# Antibody substitutions against a Patescibacteria nucleotidyltransferase

The target is a polymerase beta nucleotidyltransferase domain-containing protein from the Patescibacteria group.

Target: MVIKKTTTELAKKFVRDYITYLKKDKKVPIKKAYLFGSYVSNKQRNWSDIDVAIVSDKFKGKVDPYEYLWLNLRDIDVQRGIEPVGFHPKDFINQDPLAWEIKQNGIAIKFDR

Starting Fv, with heavy (HC) and light (LC) chains each numbered sequentially: VH: QVQLLESGAVLARPGTSVKISCKASGFKLYAYTMHWVKQRPGQGLEWIGGNNAARGISMYDPKFQGRVTITADTSTSTVFMELSSLRSEDTAVYYCARKFLKTLDYWGQGTLVTVSS VL: DIQMTQSPSSLSASVGDRVTITCKASQDIGNVLSWYQQKPEKAPKSLIYYARVLQDGVPSRFSGSGSGTDYTLTISSLQPEDFATYYCLQTGFLPFTFGGGTKVEIK

The predicted pose of the binder on its target:
């Protein structure tokens, strides 16, 4: 199967659309979002999934952030290659090594509240 | 508890096909991508391809394109790899693995495929 | 395809030694690199993902570092159970590609 190459700027556009859907249709209160992984590179040559971090109060307690975000991907999000991870704000702290990596090397995504 | 249980060892003749399975438990197959990795005796690891059950797609290393088919059956929580036109260099252990956070975090025990004339 | 050049291919070390293994990617992989340990007749075990994030249950003597094209796995004080073969893997771009492996042997 041939998968279309996506630029970093197009990836940001797809992520903003995904965030809008989560906020409006799924009523997910999003505090922060980041693009991370291979799309932070200026030298995109091959197809890559779009790594997105979503920080939300939704992910308190018993809600598994990964399963929730994955199961709520729209067909278009899947076609675009979006791979989300979620954090509760209390877990998106420097003591969490993945959160630290995202904060240091990711691209914060600006979006309307 | 996450487990990946692969099918038993296979002895096959050159030019035939083999289909091996990987049964997943402890997680929802459609929430992850599943991958196959080859290791020839005494050699390193080689990625073959993977399946995204949620997208209904498979992707392959070009070296295996045309000879390998990776499929998933979410109702039985099982991933399959079929390798056709078997050659002696296909003698290897084949691992299935789950991909999470860009890493292969859980692996099957490996399936030995032996191709002999 | 992104080539992963892993070095050394083998090394001999004693318990307590500091061990350093490197992987060099043929292009920037955005820190999307993982490290694996494999013992004979066993499946690989995930150690590190996103270049530096330790997998749950992995001892703190293991650490990952690097960025861009150059990545390093360090074992700060080698233990008897650490004698194994180590592999890096890039999963930032298709096809996914492993390094050639580094066999760590007892001196």
């Amino acid at each position: 199967m041939v998968i279309k190459k996506t630029t970093t700027e197009l990836a940001k556009k797809f992520v903003r659309d995904y965030i809008t859907y989560l906020k409006k249709d799924k009523k997910v209160p999003i505090k922060k979002a980041y693009l991370f992984g291979s799309y932070v590179s200026n030298k995109q040559r091959n197809w890559s999934d779009i790594d997105v971090a979503i920080v939300s109060d939704k992910f308190k307690g018993k809600v598994d952030p990964y399963e929730y975000l994955w199961l709520n991907l729209r067909d278009i999000d899947v076609q675009r290659g979006i791979e989300p991870v979620g954090f509760h704000p209390k877990d998106f702290i420097n003591q969490d090594p993945l959160a630290w990596e995202i904060k240091q090397n990711g691209i914060a995504i600006k979006f309307d509240r | 508890q996450v487990q990946l249980l692969e099918s038993g060892a296979v002895l096959a003749r050159p030019g035939t096909s083999v289909k091996i399975s990987c049964k997943a438990s402890g997680f929802k197959l459609y929430a992850y991508t599943m991958h196959w990795v080859k290791q020839r005796p005494g050699q390193g690891l080689e990625w073959i391809g993977g399946n995204n059950a949620a997208r209904g797609i498979s992707m392959y290393d070009p070296k295996f394109q045309g000879r390998v088919t990776i499929t998933a059956d979410t109702s039985t929580s099982t991933v399959f790899m079929e390798l056709s036109s078997l050659r002696s260099e296909d003698t290897a252990v084949y691992y299935c693995a789950r991909k999470f956070l860009k890493t292969l975090d859980y692996w099957g025990q490996g399936t030995l495929v032996t191709v002999s004339s | 395809d992104i080539q992963m050049t892993q070095s050394p291919s083998s090394l001999s070390a004693s318990v307590g030694d500091r061990v350093t293994i490197t992987c060099k990617a043929s292009q920037d992989i955005g820190n999307v690199l993982s490290w694996y340990q494999q013992k004979p007749e066993k499946a690989p075990k995930s150690l590190i993902y996103y270049a530096r994030v330790l997998q749950d249950g992995v001892p703190s003597r293991f650490s990952g570092s690097g960025s861009g094209t150059d990545y390093t796995l360090t074992i700060s004080s080698l233990q008897p159970e650490d004698f194994a073969t180590y592999y890096c893997l890039q999963t930032g771009f298709l096809p996914f590609t492993f390094g050639g492996g580094t066999k760590v042997e007892i001196k």

Every structure and binding effect here is a computer prediction, not a measurement.

## 1. HC Tyr32Trp, LC Asp28Phe

HC Tyr32 in CDR-H1 rests against target Tyr66, while LC Asp28 in CDR-L1 grazes target Ser41. What do larger aromatics do here?

Prediction: The pair is deleterious, and the starting design remains the template. The mutant cannot be placed reliably on the target, so contacts offer no explanation.

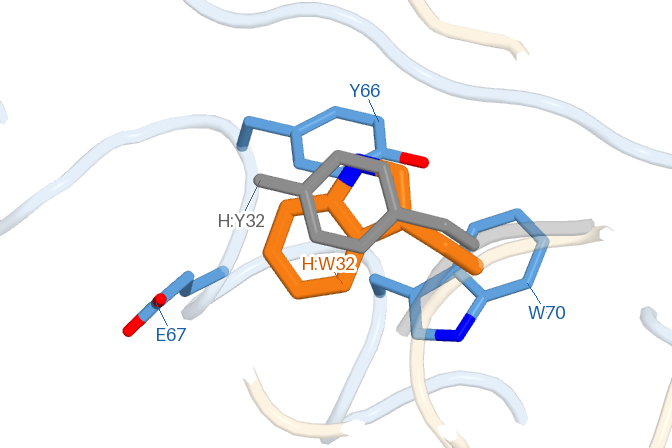
HC Tyr32Trp overlaid on the earlier pose near target Tyr66, Glu67 and Trp70, with old side chains gray, new ones orange and target residues blue. Throughout, dashed lines are the polar contacts of just the one model drawn; the text follows the consensus of the predictions, so the two can differ.

## 2. LC Tyr50Phe, LC Arg52Phe

In CDR-L2, Tyr50 lies against target Phe36 and Leu98, and Arg52 forms a salt bridge with target Glu101. How does phenylalanine fare at both?

Prediction: The mutant binds worse. LC Phe50 keeps the hydrophobic contacts, but LC Phe52 merely touches Glu101. The lost charge pair is the likelier cause, though neither substitution is tested alone.

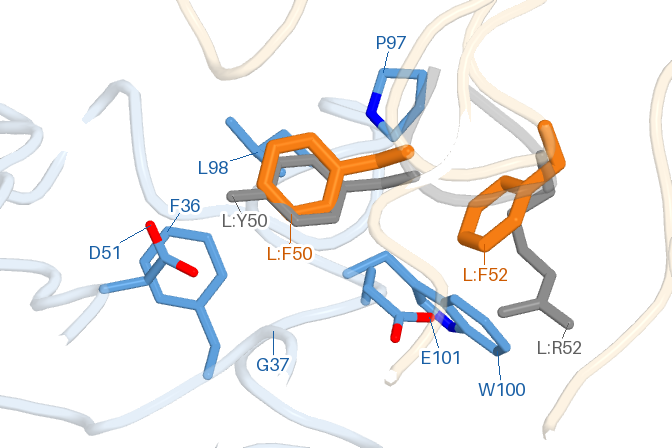
LC Tyr50Phe and Arg52Phe with target Phe36, Leu98 and Glu101.

## 3. HC Ile57Gln, LC Leu94Tyr

HC Ile57 in CDR-H2 has no consistent target contact. LC Leu94 in CDR-L3 meets target Trp47 through packing and a main-chain hydrogen bond. What follows from making both more polar?

Prediction: Affinity is higher, and this mutant becomes the template. LC Tyr94 preserves the Trp47 interactions and hydrogen-bonds to target Asp49, while HC Gln57 brushes target Val78. HC Arg55 also gains a salt bridge to target Asp75. The tyrosine hydroxyl plausibly helps, but the credit belongs to the pair.

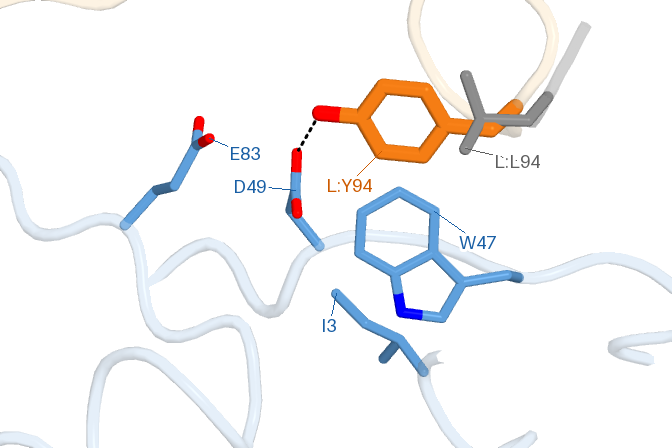
LC Leu94Tyr with target Trp47, Asp49 and Glu83.

## 4. HC Lys102Tyr, LC Val53Phe

HC Lys102 in CDR-H3 forms salt bridges with target Asp49, Asp51 and Glu83. LC Val53 in CDR-L2 touches target Pro97. How do aromatic rings compare?

Prediction: Binding is far worse, and no dependable arrangement of the complex emerges. Removing a positive charge from clustered carboxylates is probably costly, although the bulkier LC Phe53 may contribute.

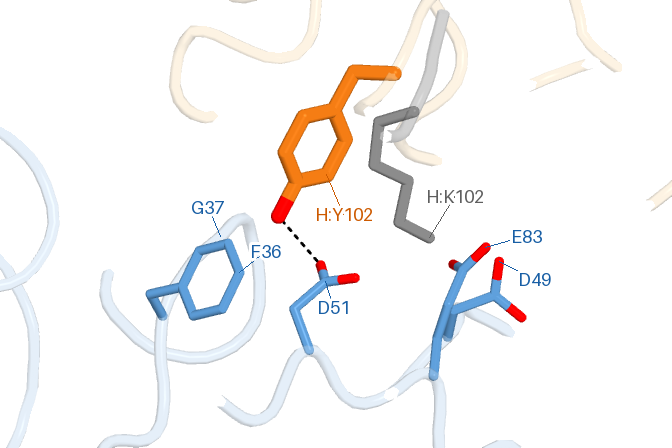
HC Lys102Tyr with target Asp49, Asp51 and Glu83.

## 5. HC Tyr32Phe, LC Phe93Leu, LC Tyr94Trp

HC Tyr32 now hydrogen-bonds to target Glu67 besides touching Tyr66. LC Phe93 lies along target Ser38, Gln44, Asn46 and Ser48, and LC Tyr94 holds Trp47 and Asp49. What happens when all three change?

Prediction: The complex is greatly destabilized. The antibody shifts, HC Phe32 loses Glu67, LC Leu93 moves to target Ser41 and Lys43, and LC Trp94 retains only packing with Trp47. Losing both hydroxyls may loosen the fit on both chains.

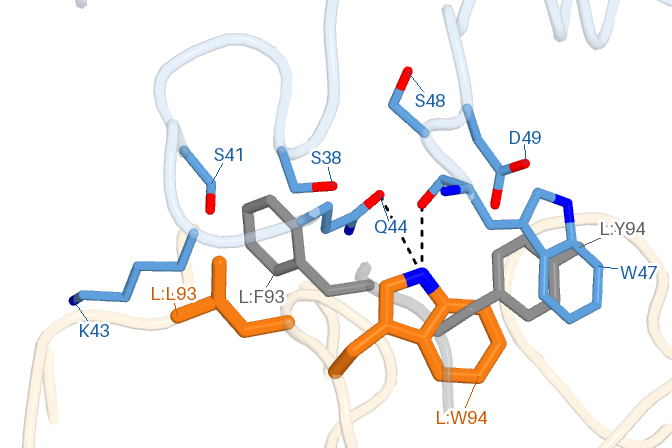
LC Phe93Leu and Tyr94Trp with target Ser38, Lys43, Trp47 and Asp49.

## 6. HC Thr33Asn

Thr33 in CDR-H1 sits against target Trp70. What does an amide do there?

Prediction: The substitution is neutral, so threonine stays. HC Asn33 keeps Trp70 and adds a hydrogen bond to target Glu83, which may only repay the cost of shedding water.

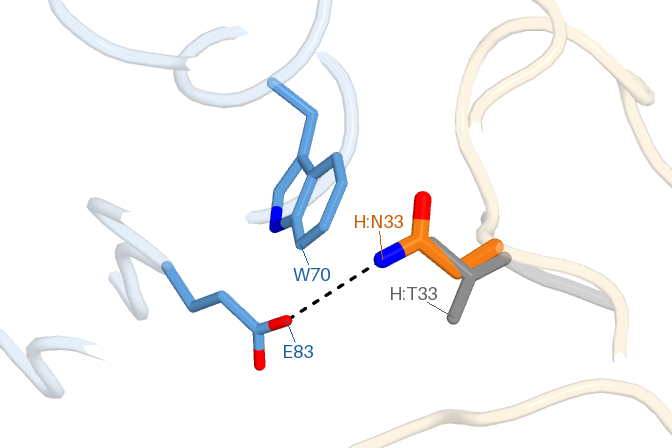
HC Thr33Asn with target Trp70 and Glu83.

## 7. HC Tyr30Arg

Tyr30 in CDR-H1 leans on target Leu71, and its backbone hydrogen-bonds to target Trp70. How does a flexible cation compare?

Prediction: The substitution is beneficial, and Arg30 joins the template. The contacts do not explain why: arginine only skims Leu71, the Trp70 bond disappears, and HC Ala31 loses its backbone bond to target Tyr66.

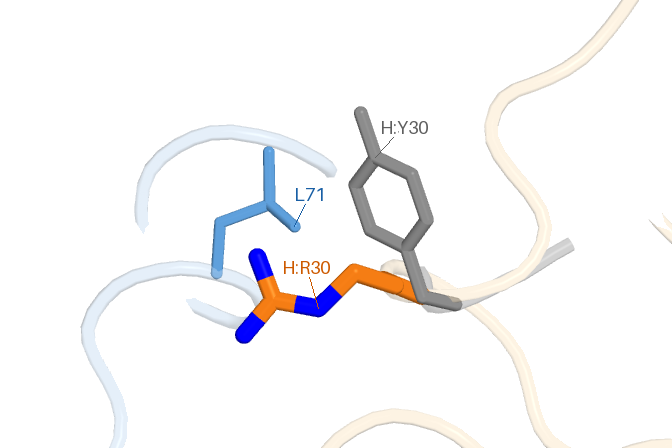
HC Tyr30Arg with target Leu71.

## 8. LC Tyr94Ile

Tyr94 engages target Trp47 and Asp49. What changes with a branched aliphatic side chain?

Prediction: Affinity is lower. LC Ile94 still touches Trp47 but makes neither of tyrosine's hydrogen bonds, and HC Lys99 loses a salt bridge to Asp49. With only this position changed, tyrosine's reach and hydroxyl look useful.

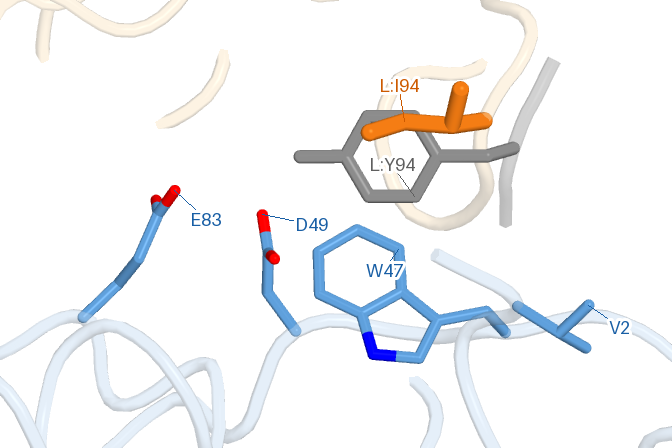
LC Tyr94Ile with target Trp47 and Asp49.

## 9. HC Tyr32Lys, HC Met59Leu

Tyr32 contacts target Tyr66 and hydrogen-bonds to Glu67, while Met59 in CDR-H2 has no persistent partner in this template. What does lysine near that glutamate do, together with leucine at 59?

Prediction: The mutant binds worse. HC Lys32 touches Tyr66 but forms no salt bridge with Glu67, and HC Leu59 finds no lasting contact. Tyrosine's rigid ring may position a donor better than lysine can, though its role is not isolated.

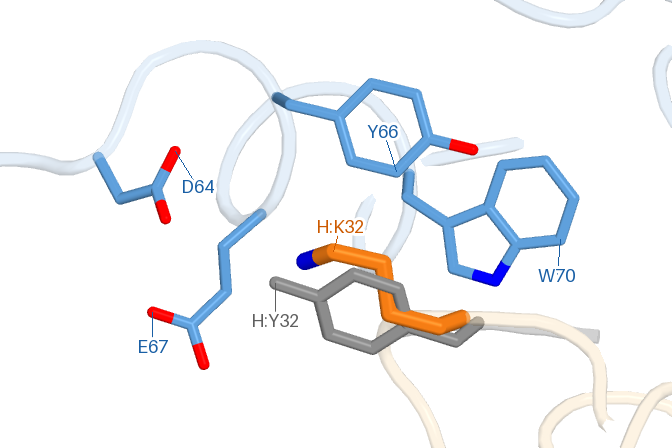
HC Tyr32Lys with target Tyr66 and Glu67.

## 10. LC Tyr94Glu

Tyr94 lies against target Trp47 and bonds to Asp49. How does a carboxylate behave here?

Prediction: It destabilizes the complex. LC Glu94 has no sustained target contact, and neighboring LC Gly92 and Phe93 lose their hold on target Ser38. Repulsion from Asp49 probably compounds the loss of the ring.

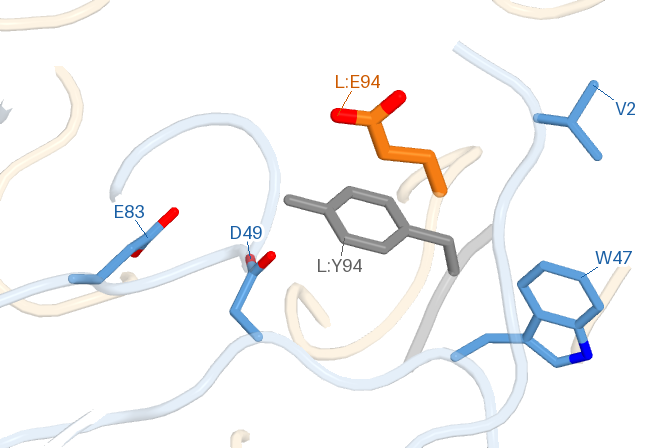
LC Tyr94Glu with target Trp47, Asp49 and Glu83.

## 11. HC Arg55Gln

Arg55 in CDR-H2 pairs with target Asp75, hydrogen-bonds to the Leu73 backbone and touches Val78. How much does its charge matter?

Prediction: Affinity is about the same, and arginine stays. HC Gln55 hydrogen-bonds to Asp75 and keeps Val78, suggesting that a neutral donor suffices.

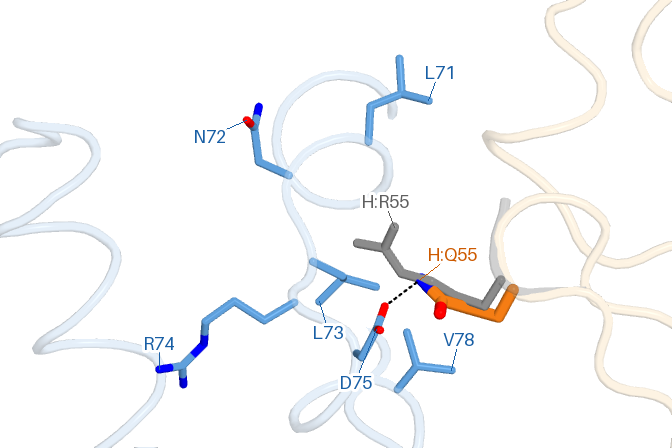
HC Arg55Gln with target Leu73, Asp75 and Val78.

## 12. HC Phe100Arg, LC Tyr50Phe, LC Phe93Trp

HC Phe100 in CDR-H3 rests on target Tyr66, LC Tyr50 on Phe36 and Leu98, and LC Phe93 on Ser38 and Ser48. What is the combined effect?

Prediction: The mutant binds better and becomes the template. HC Arg100 keeps Tyr66 and forms a salt bridge with target Asp64, while HC Leu101 gains a backbone bond to Tyr66. LC Trp93 extends to target Asn46 and Trp47, and LC Phe50 keeps its partners. Both the charge pair and the broader ring could help, but their shares are unknown.

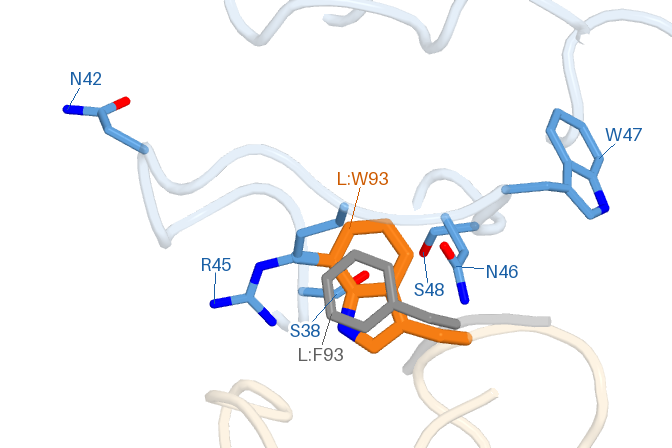
LC Phe93Trp with target Ser38, Asn46, Trp47 and Ser48.

## 13. HC Ala31Arg, HC Leu101Met, LC Trp93Glu

HC Ala31 sits against target Glu67 and Leu71, HC Leu101 against Tyr66 and Val85, and LC Trp93 along Ser38 and the Asn46–Ser48 loop. What do two new charges and a methionine bring?

Prediction: Affinity is much lower. The antibody repositions, with HC Arg31 bonding to the target backbone at Trp70, Leu71 and Leu73, and LC Glu93 pairing with target Arg45. These bonds apparently cannot replace Trp93's packing, HC Leu101's grip on Tyr66 and HC Tyr32's bond to Glu67, all of which are lost.

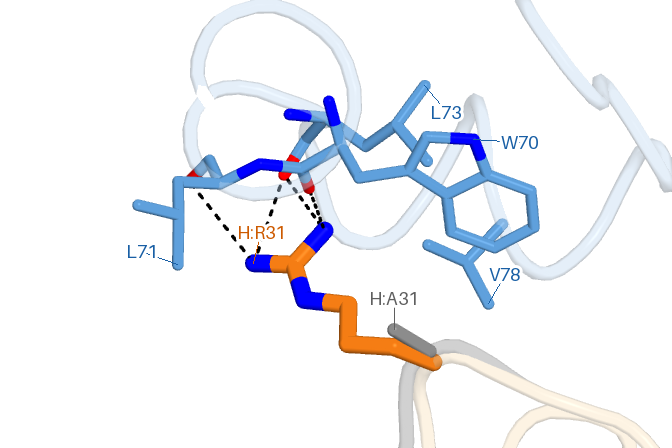
HC Ala31Arg with target Trp70, Leu71 and Leu73, the old binder overlaid on the new pose.

## 14. HC Arg30Lys, LC Gly92Leu, LC Tyr94Lys

HC Arg30 grazes target Leu71, the LC Gly92 backbone hydrogen-bonds to Ser38 and Ser48, and LC Tyr94 holds Trp47 and Asp49. How does this trio fare?

Prediction: The combination is neutral, and the template stands. HC Lys30 still grazes Leu71, but the binding geometry changes and both LC positions lose their hydrogen bonds. New contacts from HC Lys28 to target Glu67 and HC Leu101 to target Leu98 may compensate, though the contacts hardly explain the tie.

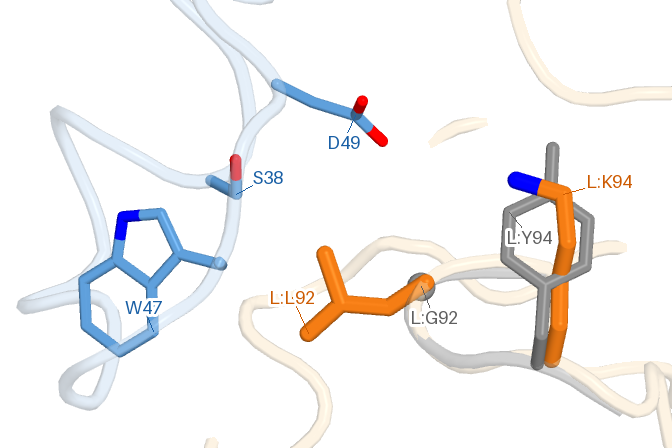
LC Gly92Leu and Tyr94Lys with target Ser38, Trp47 and Asp49, the old binder overlaid on the new pose.

## 15. HC Lys99Pro, LC Gly30Arg

HC Lys99 in CDR-H3 pairs with target Glu83, and LC Gly30 in CDR-L1 lightly touches Gly37 and Ser38. What do proline and arginine do?

Prediction: The pair is strongly deleterious. HC Pro99 cannot form the salt bridge, LC Arg30 lies against target Ser38 and Trp47, and the displaced antibody loses LC Asn31's bond to target Glu101. Lost charge, a constrained loop or added bulk could each be responsible.

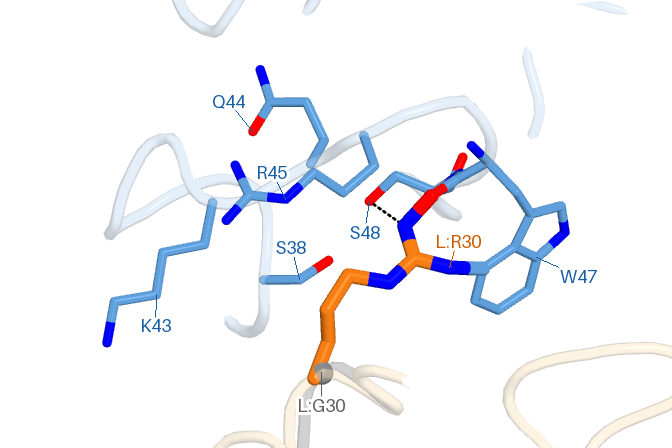
LC Gly30Arg with target Ser38 and Trp47, the old binder overlaid on the new pose.

## What the target wants

Mutant 12 is the best design and is predicted to bind far better than the start. It carries HC Tyr30Arg, Ile57Gln and Phe100Arg, with LC Tyr50Phe, Phe93Trp and Leu94Tyr.

Final Fv: VH: QVQLLESGAVLARPGTSVKISCKASGFKLRAYTMHWVKQRPGQGLEWIGGNNAARGQSMYDPKFQGRVTITADTSTSTVFMELSSLRSEDTAVYYCARKRLKTLDYWGQGTLVTVSS VL: DIQMTQSPSSLSASVGDRVTITCKASQDIGNVLSWYQQKPEKAPKSLIYFARVLQDGVPSRFSGSGSGTDYTLTISSLQPEDFATYYCLQTGWYPFTFGGGTKVEIK

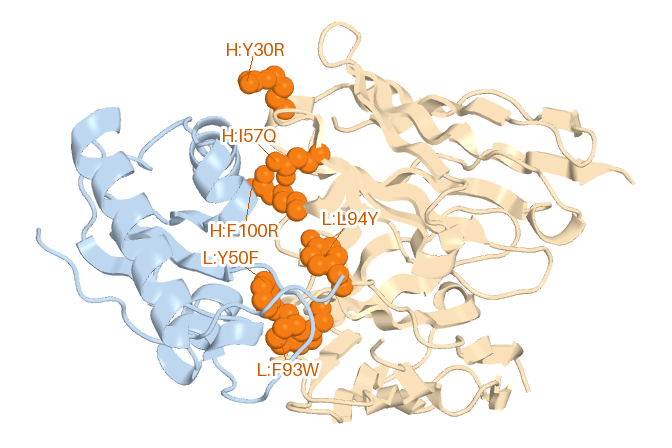
The final complex, with target pale blue, binder pale orange and substituted side chains as orange spheres.

The predictions favor a cationic CDR-H3: HC Lys99 and Lys102 at the target's Asp49, Asp51 and Glu83 cluster, and Arg100 at Asp64, with Leu101 against Tyr66 and Val85. They favor aromatics in CDR-L3, with LC Trp93 along the Asn46–Ser48 loop and Tyr94 spanning Trp47 and Asp49.

Also favored are HC Tyr32 at target Tyr66 and Glu67, an aromatic LC 50 at Phe36 and Leu98, and LC Arg52 at Glu101. HC 30 prefers arginine to tyrosine for unclear reasons, while HC 33 and 55 tolerate amides.

The predictions argue against isoleucine or glutamate at LC 94. Less certainly, because these substitutions come in groups, they argue against removing the CDR-H3 lysines, replacing HC Tyr32, shrinking LC 93, or enlarging HC Ala31 and LC Gly30.